# Fitting a minibinder to SpoVG, mutation by mutation

How do you grip a protein surface where oily and charged groups sit side by side? This site on the putative septation protein SpoVG, from the Terrabacteria group, is built mostly of beta strands. A binder has to cover its nonpolar patches without stripping water from polar groups and leaving them unpartnered.

The target sequence: MEVTDVRIKRVENEGRMKAIVSVTFDDEFVVHDIRIIEGDKGLFIAMPSRKTSSGHFRDVAHPINSAARAKIEEAVLKQYNGEDSK

The starting minibinder, 72 residues long: SNAFQKAAIAVDRILNAPGDGEVDPGATYSVLIVSKDGRFMELETRNRKKAERAARYASKNYNLPMVDVFKS

Modelled complex:
């Protein structure tokens, strides 16, 4: 499973949430509402969660291993950092 | 149960607690909670003081990499 498209909407406020991102896999599947977050150790991605009717909070989508997470994060941050002037 | 889930429940309870005479007209505020394993939850309110109180409570009582409040 490969990252085939990354679309970034930069956030213009002064908060630590820097961008809203959509990632397409294998040109077939997209995950929306991924966030780029500025933490104390630099930028990282965060995956969306949703409140259920039972009052618990559940993931919408997430990588299930560290290799998958690293692949997604690397692709997103490479593009985010490369879009400086745009 | 994990810190992320507990923090999200606590924030949700603070934002929805009775005593809602402090609604800020024309404004929405978000409390953003981020977990150690890279998940987030965004909970909204029109009450700035509740949003700030909820974020402080979550930050103080749970070990999370990031809790933030912003006008949304």
């Amino acid at each position: 499973m490969e990252v085939t498209d990354v679309r970034i909407k930069r956030v213009e406020n002064e908060g630590r949430m820097k961008a809203i991102v959509s990632v397409t896999f294998d040109d077939e599947f997209v995950v929306h509402d991924i966030r780029i977050i500025e933490g104390d150790k630099g930028l990282f991605i965060a995956m969306p969660s949703r409140k259920t009717s039972s009052g618990h909070f559940r993931d919408v989508a997430h990588p299930i291993n560290s290799a998958a997470r690293a692949k997604i994060e690397e692709a997103v941050l490479k593009q985010y950092n490369g879009e400086d002037s745009k | 149960s994990n810190a992320f889930q507990k923090a999200a429940i606590a924030v949700d309870r603070i934002l929805n607690a009775p005593g809602d005479g402090e609604v800020d007209p024309g404004a929405t505020y978000s409390v953003l909670i981020v977990s150690k394993d890279g998940r987030f939850m965004e909970l909204e309110t029109r009450n700035r003081k509740k949003a700030e109180r909820a974020a402080r409570y979550a930050s103080k009582n749970y070990n999370l990499p990031m809790v933030d409040v912003f006008k949304s």

All structures and mutation effects here are computational predictions rather than measurements. Each variant is compared with the template, the best design so far. Mutations are always in the binder, and SpoVG residues are marked as the target's.

## Leu43 to Ile

Problem: Leu43, in the binder's second strand, rests against target Phe57. What happens with its isomer, isoleucine?

Solution: The swap is predicted to be harmless but brings no gain, so the template stays. Ile43 meets the same ring, suggesting that either shape supplies enough nonpolar surface.

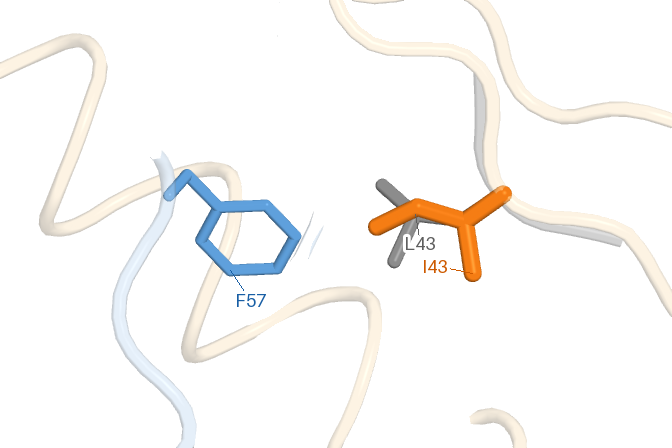
Leu43 to Ile, with the old side chain in gray, the new one in orange and target Phe57 in blue. In every panel, a dashed line is a polar contact in that particular model; the text counts only contacts that most of the models share.

## Asn47 to Ser

Problem: Asn47 sits in a loop with no consistent target contact. Does serine change anything?

Solution: The predicted effect is neutral, and Asn47 stays. Serine finds no lasting partner either, which probably explains the tie.

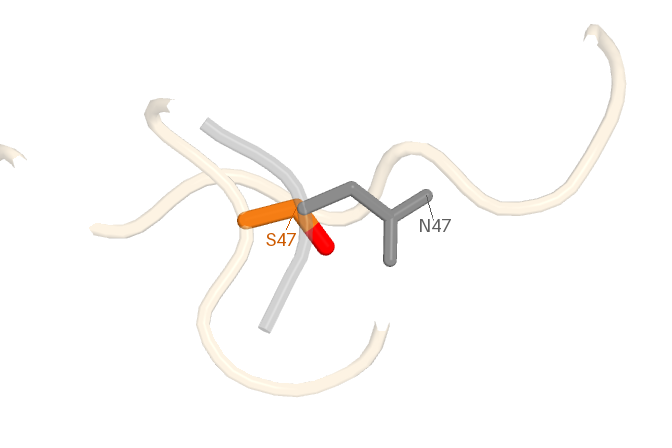
Asn47 to Ser, with no target residue near enough to show.

## Phe40 to Leu

Problem: Phe40, in the second strand, nestles among target Asp33, Arg35, Ala46, Met47 and Pro48, while its backbone hydrogen-bonds to target Met47 and Ser49. How does leucine compare?

Solution: Leucine is predicted to be harmful and is dropped. The binder has no reliable modelled placement, but a smaller, nonplanar side chain plausibly fills this space less well.

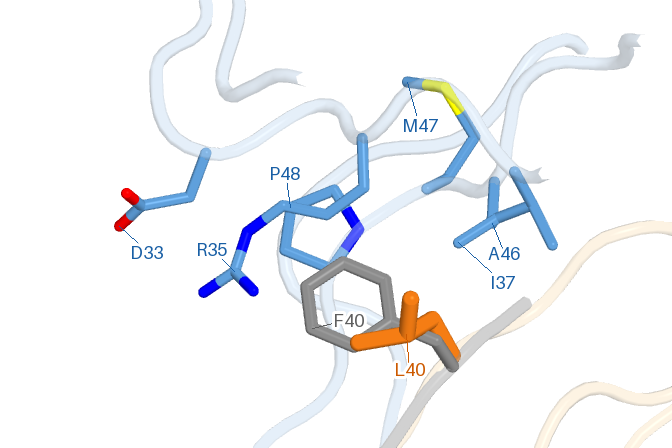
Phe40 to Leu amid target Asp33, Arg35, Ile37, Ala46, Met47 and Pro48.

## Gln5 to Leu and Asp68 to Gln

Problem: Gln5, in the first helix, touches target His56 and Phe57 and hydrogen-bonds to the latter's backbone. Asp68, in the third strand, hydrogen-bonds to the backbone of target Arg16. What do leucine at 5 and glutamine at 68 do?

Solution: Together they are predicted to be helpful, and both enter the template. Leu5 contacts target Phe57 without the hydrogen bond, while Gln68 keeps the bond to target Arg16. A more nonpolar helix face or the loss of a charge might help, but neither mutation is tested alone.

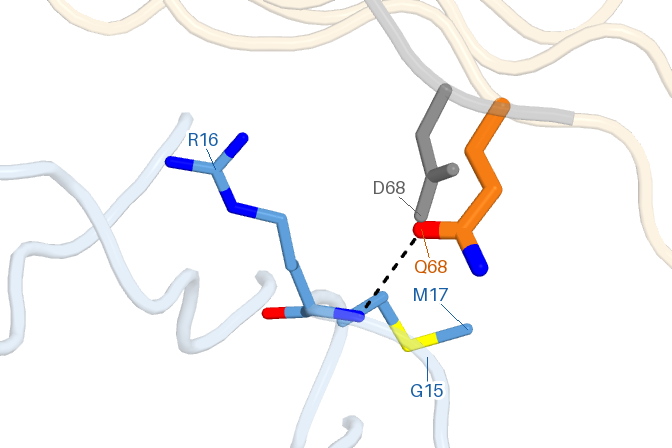
Asp68 to Gln beside target Gly15, Arg16 and Met17.

## Val34 to Ser

Problem: Val34, in the first strand, lies against target Ile37 and Phe44. How does serine fare here?

Solution: It is predicted to be very harmful, so valine stays. No dependable complex emerges, probably because a small hydroxyl-bearing side chain is a poor partner for two oily ones.

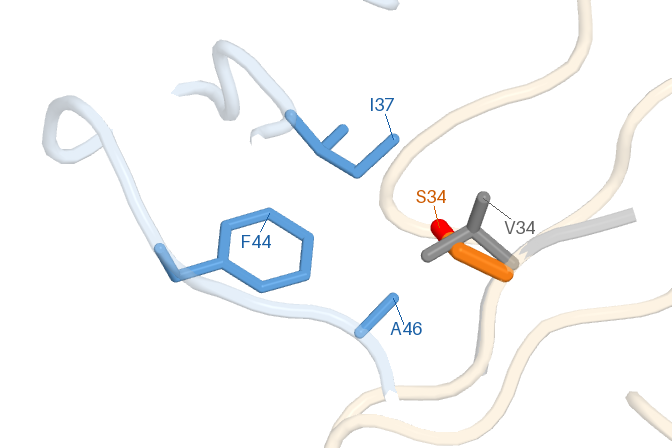
Val34 to Ser near target Ile37, Phe44 and Ala46.

## Asn16 to Trp and Phe40 to Trp

Problem: Asn16, in the first helix, grazes target Lys51, and Phe40 occupies its niche by target Arg35 and Pro48. What if both become tryptophan?

Solution: This variant is predicted to be very harmful and is set aside. Its position on the target is uncertain. The larger ring may crowd the niche at 40, though Trp16 could also be responsible.

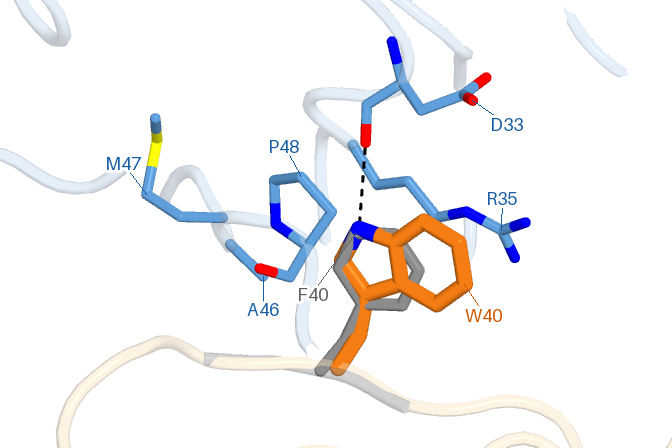
Phe40 to Trp with target Asp33, Arg35, Ala46, Met47 and Pro48.

## Asp12 to Gln

Problem: Asp12, in the first helix, sits against target Lys51 and forms a salt bridge with it. What does glutamine do?

Solution: The prediction is a strongly harmful change, and Asp12 remains. Gln12 only brushes the lysine, and binder Ile9 loses contact with target Phe57. The charge pair likely helps hold the helix in place.

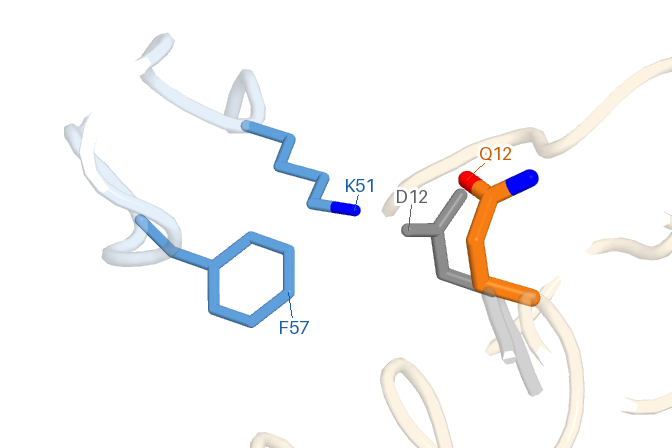
Asp12 to Gln beside target Lys51 and Phe57.

## Phe40 to Glu

Problem: Phe40's target neighbours include positive Arg35 and negative Asp33, along with nonpolar residues. How does glutamate suit that mixture?

Solution: Glutamate is predicted to be very harmful and is not kept. There is no trustworthy geometry to inspect, but partly burying a charge near target Asp33 probably costs more than the arginine could repay.

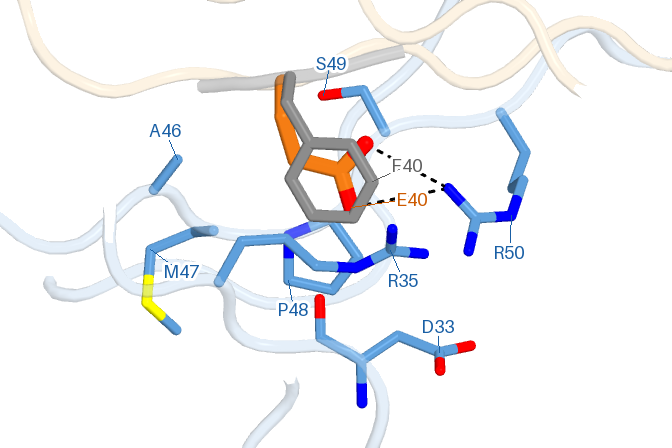
Phe40 to Glu among target residues including Asp33, Arg35, Met47 and Pro48.

## Met41 to Val

Problem: Met41, in the second strand, touches target Ser49, Arg50 and Phe57. What comes of the shorter, branched valine?

Solution: Valine is predicted to be very helpful and joins the template. It keeps target Ser49 and Phe57, gives up Arg50, and binder Leu43 regains contact with target Phe57. Valine favors strand geometry, so it may steady the segment that pairs with the target.

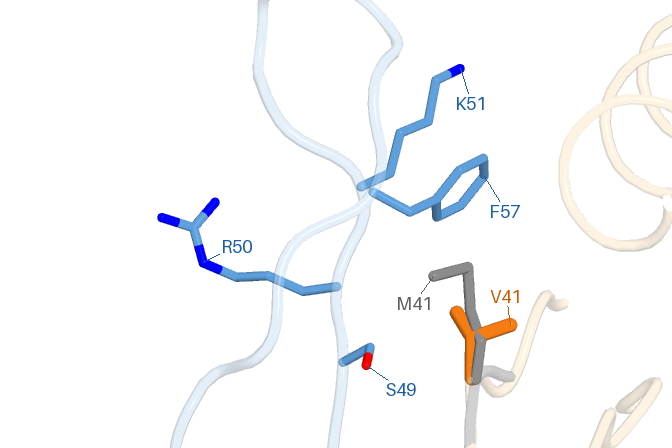
Met41 to Val near target Ser49, Arg50, Lys51 and Phe57.

## Gly38 to Asp

Problem: Gly38, in the second strand, shares a backbone hydrogen bond with target Met47. What happens when it becomes aspartate?

Solution: The mutation is predicted to be very harmful, so glycine stays. Asp38 keeps the bond, touches target Phe44 and forms a salt bridge with target Arg69. However, it also approaches negative target Glu73, and binder Val34 loses target Ile37. Crowding, perhaps compounded by repulsion, seems to outweigh the new contacts.

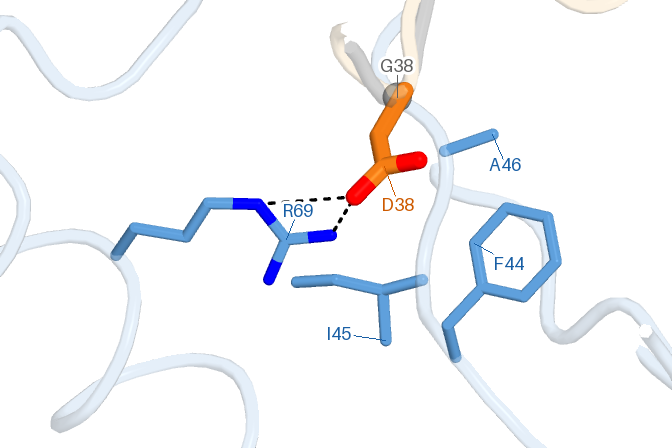
Gly38 to Asp beside target Phe44, Ile45, Ala46 and Arg69.

## Pro65 to Ala

Problem: Pro65, in the third strand, hydrogen-bonds through its backbone to target Arg16. How does alanine compare?

Solution: A helpful effect is predicted, and Ala65 is carried forward. The bond persists, binder Asp12 gains contact with target Phe57, and binder Arg39 sits less snugly against target Asp59. These shifts offer no clear explanation, though removing proline's ring may let the strand relax.

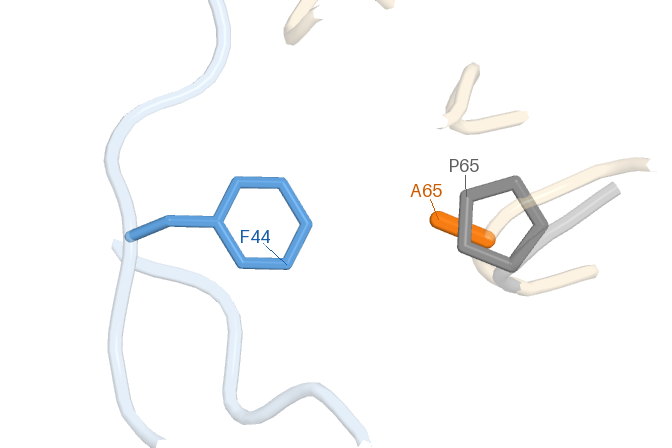
Pro65 to Ala near target Phe44.

## Asn16 to Gln and Gly38 to Ile

Problem: Asn16 skims target Lys51, while Gly38 pairs with the backbone of target Met47. What follows from glutamine at 16 and isoleucine at 38?

Solution: The pair is predicted to be very harmful and is discarded. Gln16 stays marginal. Ile38 keeps the backbone bond and presses against target Phe44, Met47 and Arg69, while binder Gln68 reaches target Gly15. Given the aspartate result, bulk at 38 is the likelier cause, although this variant cannot isolate it.

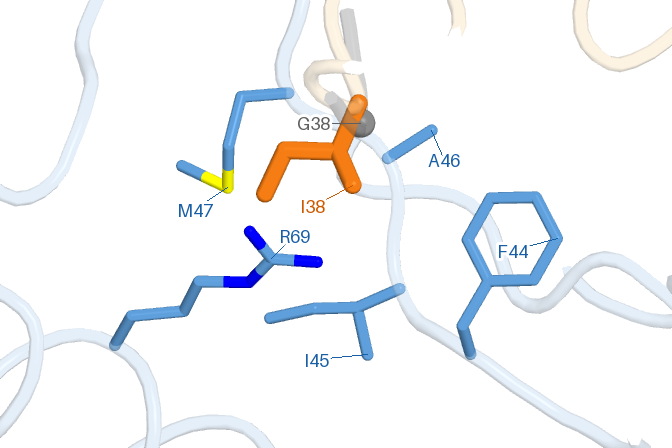
Gly38 to Ile with target Phe44, Ile45, Ala46, Met47 and Arg69.

## Ala8 to Ile and Phe40 to Tyr

Problem: Ala8, in the first helix, touches target Phe57, and Phe40 lies beside target Asp33 and Arg35. What about isoleucine at 8 with tyrosine at 40?

Solution: The combination is predicted to be very harmful, leaving the template unchanged. Ile8 still meets target Phe57, and Tyr40 adds hydrogen bonds to target Arg35 and the backbone of target Asp33. Yet binder Ile9 and Asp12 lose target Phe57, and Asp12 fits less closely against target Lys51. Isoleucine may push the helix away, but either mutation could be at fault.

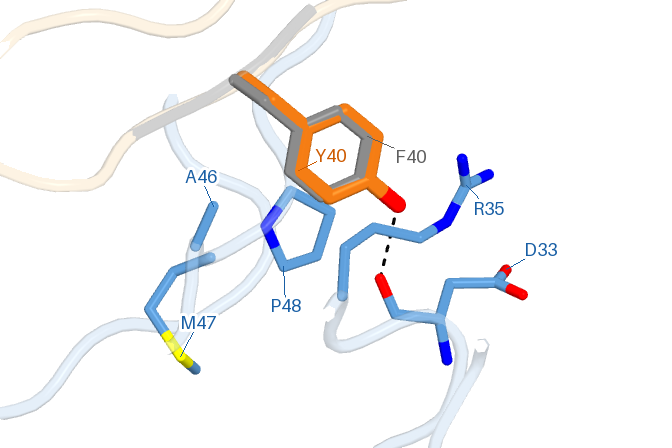
Phe40 to Tyr amid target Asp33, Arg35, Ala46, Met47 and Pro48.

## Phe70 to Leu

Problem: In this template, Phe70 of the third strand makes only glancing contact with target Met17. What does leucine do?

Solution: Leucine is predicted to be harmless, without earning a place in the template. Its contact is equally faint, suggesting that the ring contributes little. Binder Ala65 and Gln68 pick up target Phe44 and Gly15 respectively, while binder Asp12 loses target Phe57.

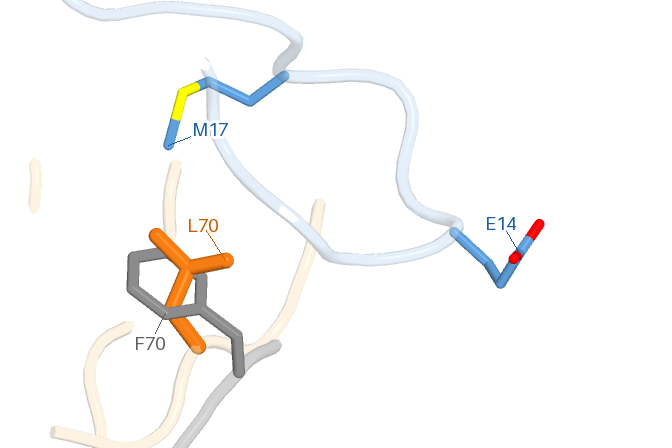
Phe70 to Leu near target Glu14 and Met17.

## Phe4 to Gln

Problem: Phe4, in the first helix, leans on target Ser49. How does polar glutamine fare?

Solution: The change is predicted to be neutral, and Phe4 stays. Gln4 hydrogen-bonds to target Ser49 and Asp59. Binder Leu5 picks up target Phe57 and Arg58, and binder Asp37's backbone bonds to target Arg69, but binder Asp12 loses close packing with target Lys51. The gains and losses may cancel.

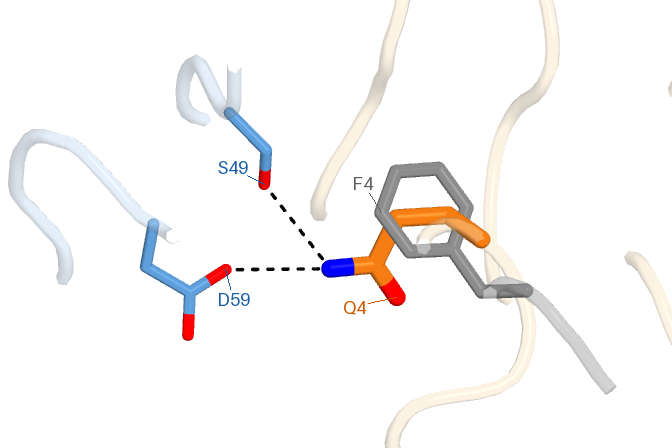
Phe4 to Gln beside target Ser49 and Asp59.

## Phe70 to Trp

Problem: Phe70 scarcely reaches target Met17. What happens with the larger tryptophan?

Solution: Predicted to be harmless but no better, tryptophan is not adopted. It settles against target Met17, and binder Gln68 gains target Gly15, while binder Asp12 loses target Phe57. With three side chains performing alike, position 70 appears peripheral.

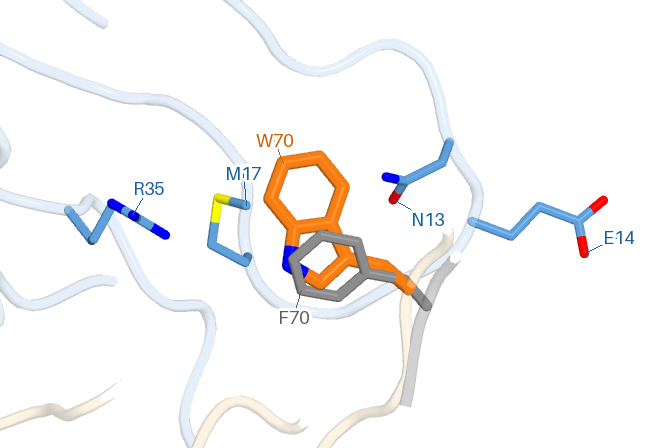
Phe70 to Trp near target Asn13, Glu14, Met17 and Arg35.

## What SpoVG wants from a binder

The best design carries Gln5 to Leu, Met41 to Val, Pro65 to Ala and Asp68 to Gln. It is predicted to be far better than the start, with a confidently modelled interface.

Its sequence: SNAFLKAAIAVDRILNAPGDGEVDPGATYSVLIVSKDGRFVELETRNRKKAERAARYASKNYNLAMVQVFKS

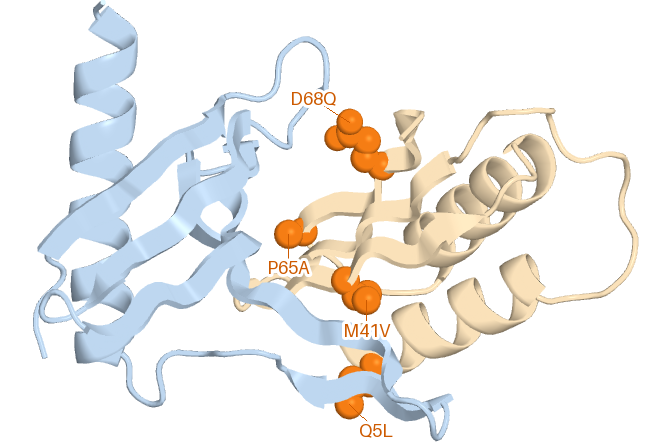
The final complex, with the target in pale blue, the binder in pale orange and the mutated side chains as orange spheres.

The predictions favor a binder strand that pairs with the backbone of target Met47 and Ser49. Along it, they prefer glycine at 38, phenylalanine at 40 and compact valine at 41. Binder Arg39 and Glu42 add salt bridges to target Asp59 and Arg35, though neither is varied here.

Around that strand, they favor nonpolar Val34 against target Ile37 and Phe44, negative Asp12 opposite target Lys51, and alanine over proline at 65. Binder Ala8, Ile9, Val41 and Leu43 give target Phe57 a nonpolar covering. Binder positions 4, 43, 47 and 70 tolerate the alternatives tried.

The predictions argue against adding a side chain at 38, replacing the ring at 40, making 34 polar or neutralizing 12. Extra contacts alone are a poor guide, since a variant can gain a salt bridge or hydrogen bond and still fare much worse when existing packing is lost.